The target is the IS408-type HTH domain of putative transposase y4uI from Sinorhizobium fredii.

Target sequence: VREILKLRLDVGLSNRIIAKQLGVGETSVRDTLKRLHREGLTWPLPDTISDRELEQRLYGTPGKKAGRRKQSEPDWSAVAREL

Starting antibody Fv, with heavy (HC) and light (LC) chains each numbered sequentially: VH: EVQLVESGGGLVQPGGSLRLSCAASGFTFSNFWMNWVRQAPGKGLEWVGEIGNKKKGGTTHYAESVKGRFTISRDDSKNSLYLQMNSLKTEDTAVYYCARRRNLNYDVPGPGPRESPWGQGTTVTVSS VL: DIVMTQTPLSLSVTPGQPASISCKSSQSLEDDDDVDLLNWVLQKPGQSPQRLIYEAYLRTSGVPDRFSGSGSGTDFTLKISRVEAEDVGVYYCMQERKLLTFGQGTKLEIK

Every structure and binding effect here is computed rather than measured.

Problem: The starting design is the first baseline and has no reliable pose to assign contacts from. What does HC P113M, in CDR-H3, do?

Solution: Predicted binding is about the same, so the baseline stays. The methionine rests against target R8 and G12, without evident benefit.

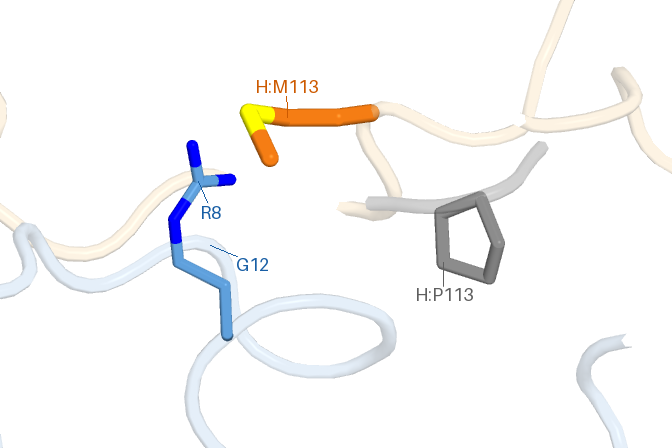
HC P113M near target R8 and G12, with the old binder overlaid on the new pose (old side chain gray, new orange, target blue). The close-ups each come from a single predicted structure, whose polar contacts are dashed; the discussion ignores those that don't recur across predictions.

Problem: What if the same proline becomes an aromatic residue, through HC P113Y?

Solution: Predicted affinity hardly moves, and the change is dropped. The pose remains too uncertain to interpret.

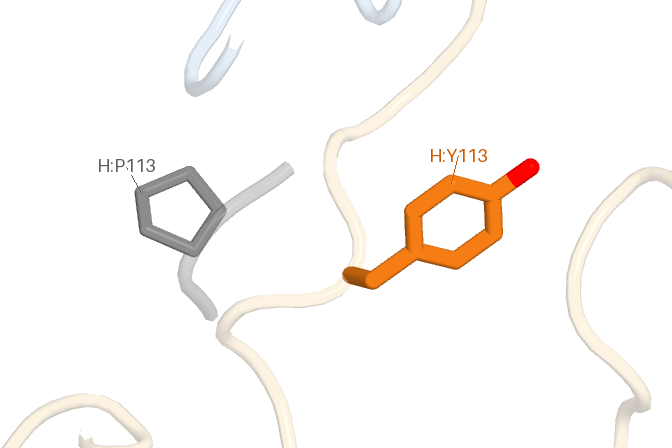
HC P113Y, with the old binder overlaid and no target residue close enough to draw.

Problem: Still without known contacts, how does HC P113M fare alongside HC V108Y and, in CDR-L1, LC D33T?

Solution: Predicted binding is weaker, and the starting design stays. No dependable pose emerges to explain why.

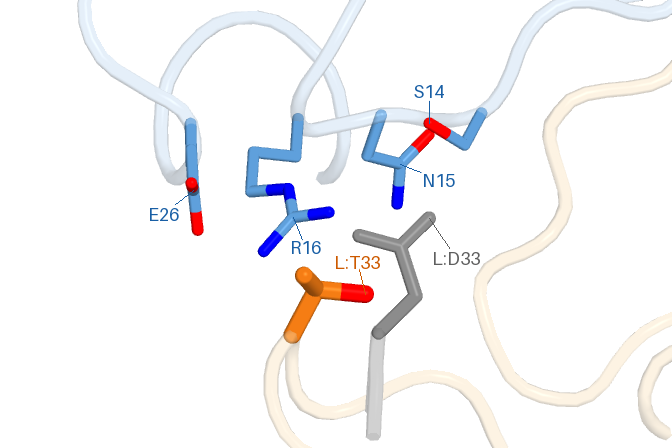
LC D33T with target S14, N15, R16 and E26.

Problem: From the same baseline, what follows from HC G110D, HC P113I and, in CDR-L2, LC Y57F?

Solution: Predicted affinity is higher, and this variant becomes the baseline, now with a defined pose. LC F57 lies against target L33, K34 and H37. HC D110 forms backbone-to-backbone hydrogen bonds with target V11 and G12, while HC I113 grazes target R8, L9 and G12. A ring without a hydroxyl may suit that helical patch, but no change is isolated.

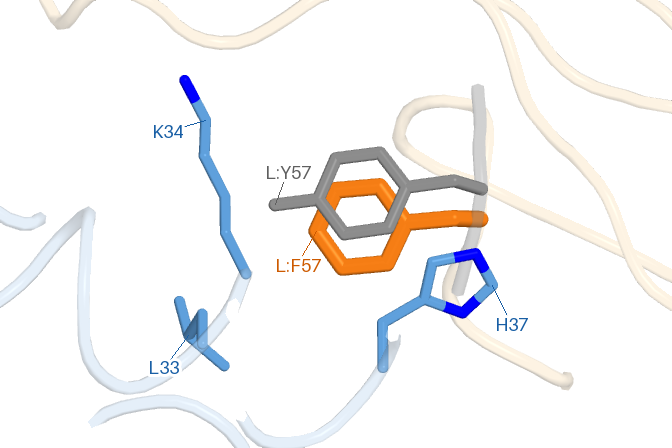
LC Y57F with target L33, K34 and H37.

Problem: HC Y106 touches target S14, and HC D110 bonds to target V11 and G12. LC D33 hydrogen-bonds with target N15 and R16, near the like-charged E26. What do HC Y106Q, HC D110T and LC D33N do?

Solution: The variant has weaker predicted binding and is set aside. The pose shifts: HC Q106 hydrogen-bonds to target S14 and HC D107 gains a salt bridge with target R16. However, LC N33 loses its hydrogen bonds, HC T110 keeps only that to target G12, and HC R114 loses one to target W43. These losses may outweigh the gains.

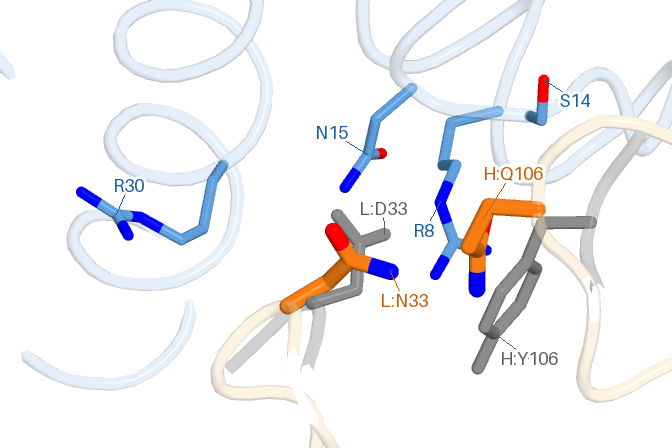
LC D33N and HC Y106Q with target R8, S14, N15 and R30, the old binder overlaid.

Problem: HC D107 has no consistent target contact. Does removing its side chain with HC D107G matter?

Solution: Predicted affinity is essentially unchanged, and the baseline stays. The glycine skims target L13 and I17 while nearby contacts rearrange, suggesting that the aspartate contributes little.

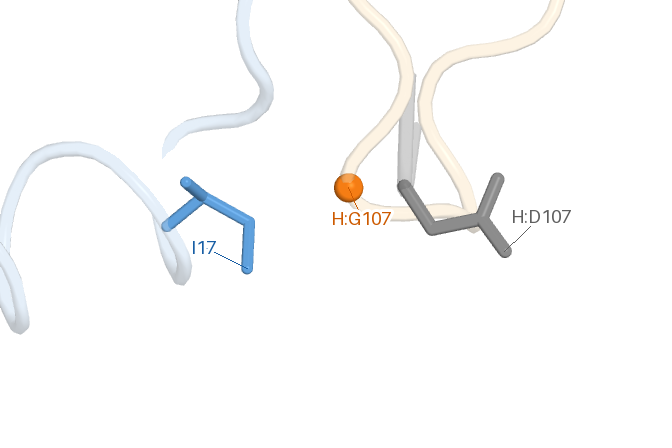
HC D107G with target I17.

Problem: HC Y106 meets target S14, and HC P111 brushes target D10 and V11. HC R114 rests on target L9 and W43 and hydrogen-bonds to the latter's backbone. How do HC Y106L, P111D and R114I fare?

Solution: Predicted binding is far weaker, so none is kept. No reliable pose remains. Losing the arginine's contacts or placing an acid near target D10 could each contribute.

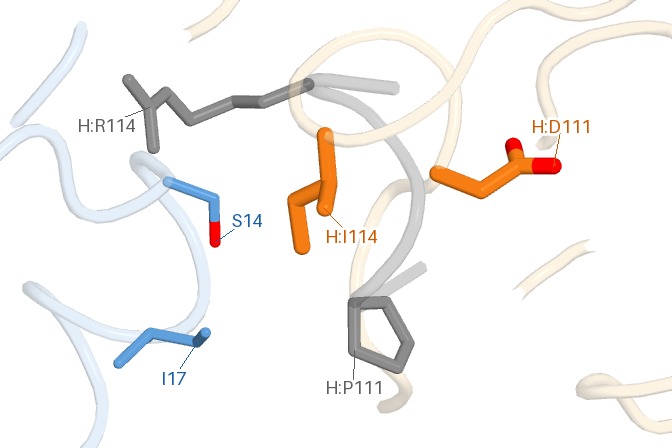
HC R114I and P111D with target S14 and I17, the old binder overlaid.

Problem: HC P109 sits against target V11 and L13. What is the effect of HC P109I?

Solution: There is little difference in predicted affinity, and proline stays. Isoleucine covers the same residues, so either nonpolar side chain seems adequate. Nearby, HC Y106 trades target S14 for R16 and I17, and HC D110 loses its bond to target G12.

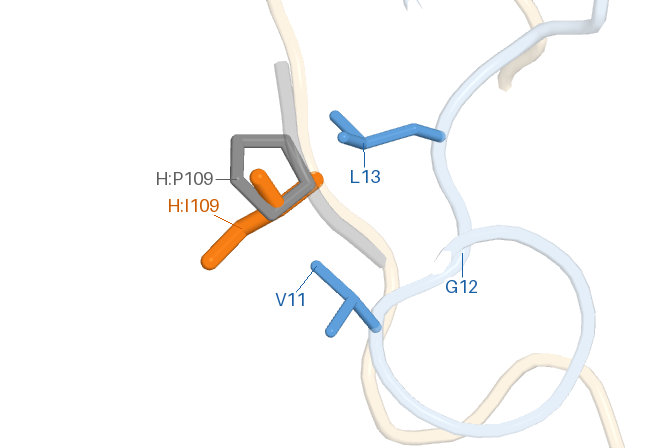
HC P109I with target V11, G12 and L13.

Problem: HC R114 holds target L9 and W43, LC D34 forms a salt bridge with target R30, and LC F57 covers target L33, K34 and H37. What happens with HC R114L, LC D34N and LC F57Y?

Solution: Predicted affinity is much lower, and the baseline stands. The pose becomes uncertain, plausibly because separate anchoring points are disturbed at once.

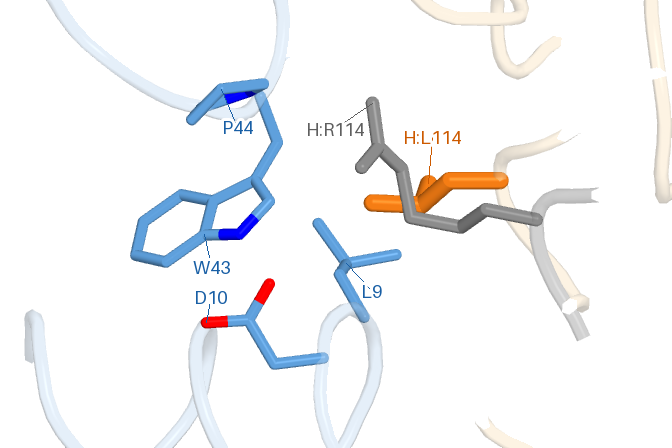
HC R114L with target L9, D10, W43 and P44.

Problem: HC R102 lies near target R8, and LC D33 near target E26, both like-charge pairs. LC D33 also bonds to target N15 and R16, and LC D34 pairs with target R30. What do HC R102Y, LC D33Q and LC D34W do?

Solution: Predicted binding is stronger, making this the baseline. HC Y102 grazes target R8, LC Q33 preserves the hydrogen bonds, and LC W34 spreads over target E26, T27 and R30. LC D32 gains a salt bridge with target R16. Less repulsion and broader packing probably outweigh the lost salt bridge, though each change's share is unknown.

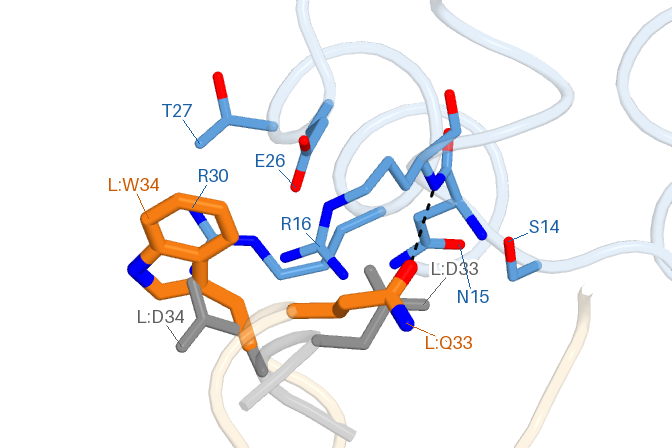
LC D33Q and D34W with target S14, N15, R16, E26, T27 and R30.

Problem: HC D110 bonds to target V11 and G12, HC R114 engages target L9 and W43, and LC R59 hydrogen-bonds to target T42. How do HC D110N, HC R114I and LC R59T fare?

Solution: This variant is dropped, with far lower predicted affinity. HC N110 retains the backbone bonds, but HC I114 reaches only target L9, and LC T59 scarcely meets target T42. A loosened hold on the target's T42–W43 loop is a likely cause.

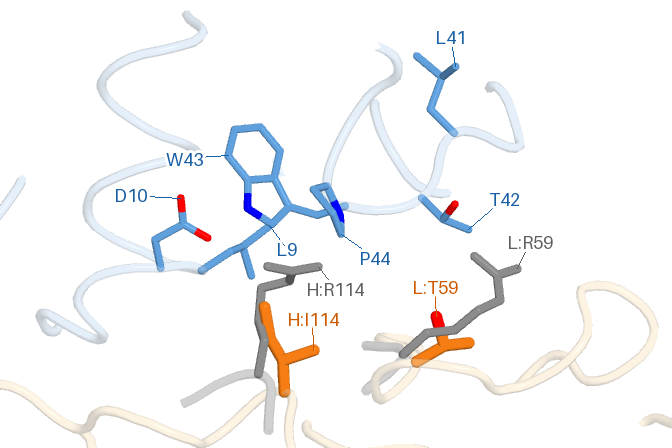
HC R114I and LC R59T with target L9, D10, L41, T42, W43 and P44.

Problem: LC Q33 hydrogen-bonds with target N15 and R16. What does adding a charge through LC Q33E do?

Solution: Predicted binding is weaker, so glutamine stays. Glutamate gains a salt bridge with target R16 and a hydrogen bond to target S14, but sits near target E26. That repulsion, or the lost packing of LC W34 against target R30, may offset the gains.

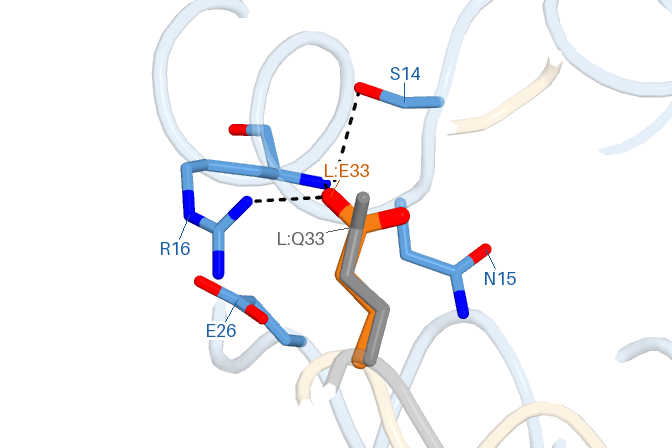
LC Q33E with target S14, N15, R16 and E26.

Problem: LC R59, in CDR-L2, hydrogen-bonds to target T42. What comes of LC R59H?

Solution: The change gives higher predicted affinity and joins the baseline. Histidine nestles against target T42, which now hydrogen-bonds with framework residue LC D65. The compact ring may fit this loop better than the long arginine.

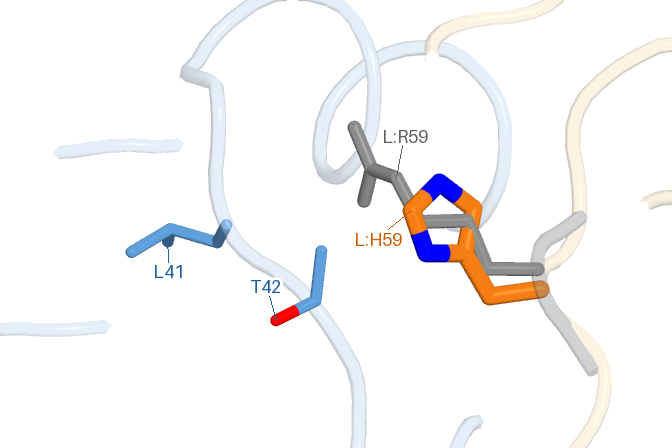
LC R59H with target L41 and T42.

Problem: HC D107 now brushes target I17, LC Q33 bonds to target N15 and R16, and LC T60 has no lasting contact. What do HC D107G, LC Q33E and LC T60S do together?

Solution: Predicted binding is about level, and the baseline stays. HC G107 and LC S60 remain peripheral, while LC E33 again pairs with target R16 near E26. The contacts do not settle why glutamate is tolerated here, although LC W34 loses no packing this time.

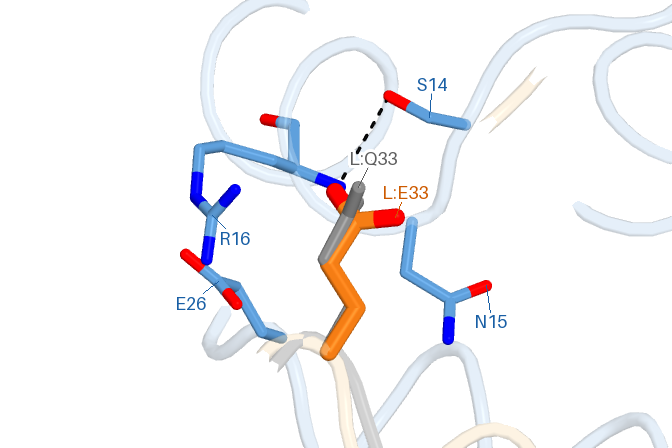
LC Q33E with target S14, N15, R16 and E26.

Problem: HC Y102 grazes target R8, HC I113 rests on target G12, and HC R114 holds target L9 and W43. What results from HC Y102D, I113Y and R114L?

Solution: Predicted binding is much weaker, and the changes are discarded. HC Y113 still meets target G12, but HC D102 makes no stable contact and HC L114 only skims target L9. LC L58 and D65 also lose their contacts. The missing arginine is a plausible cause, since every variant replacing it fares far worse, though always alongside other changes.

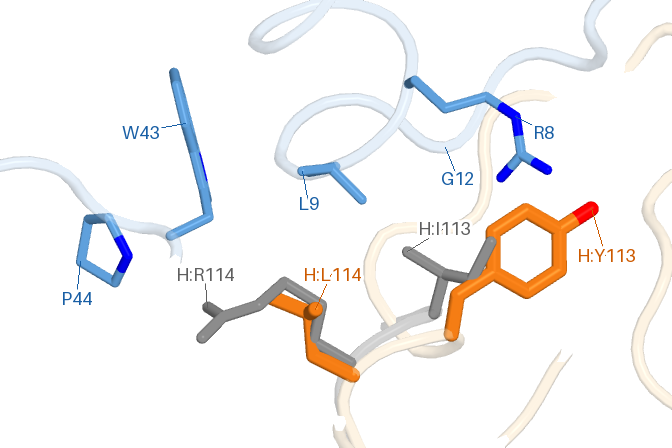
HC I113Y and R114L with target R8, L9, G12, W43 and P44.

The best design overall carries HC R102Y, G110D and P113I with LC D33Q, D34W, Y57F and R59H. Its predicted binding is far stronger than the starting design's, and its interface is modelled with moderate confidence.

Final sequence: VH: EVQLVESGGGLVQPGGSLRLSCAASGFTFSNFWMNWVRQAPGKGLEWVGEIGNKKKGGTTHYAESVKGRFTISRDDSKNSLYLQMNSLKTEDTAVYYCARRYNLNYDVPDPGIRESPWGQGTTVTVSS VL: DIVMTQTPLSLSVTPGQPASISCKSSQSLEDDQWVDLLNWVLQKPGQSPQRLIYEAFLHTSGVPDRFSGSGSGTDFTLKISRVEAEDVGVYYCMQERKLLTFGQGTKLEIK

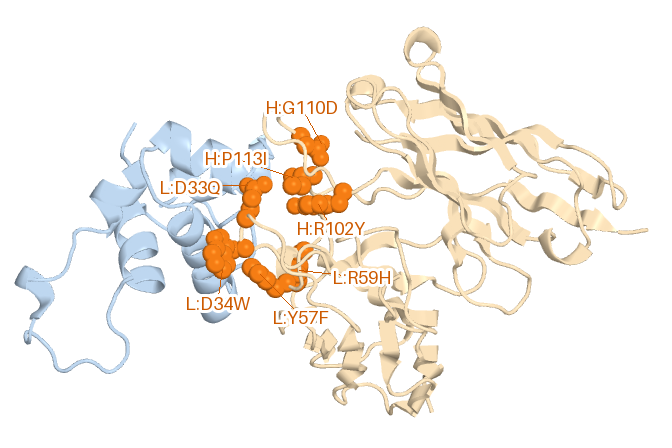
The final complex, with the target pale blue, the binder pale orange and the changed side chains as orange spheres.

Against this target, the predictions favor an arginine at HC 114 that spans target L9 and W43 and bonds to the latter's backbone. They also favor backbone pairing between HC 110 and target V11 and G12, flanked by nonpolar side chains at HC 109 and 113.

On the light chain, they favor a neutral glutamine at LC 33 for target N15 and R16, an acid at LC 32 for target R16, and tryptophan at LC 34 over target T27 and R30. Phenylalanine at LC 57 covers target L33, K34 and H37, histidine at LC 59 meets target T42, and LC E55 pairs with target R8. Of the retained changes, only the histidine is tested alone. The predictions argue against replacing HC R114 with a shorter aliphatic residue and, more tentatively, against placing like charges beside target R8 or E26.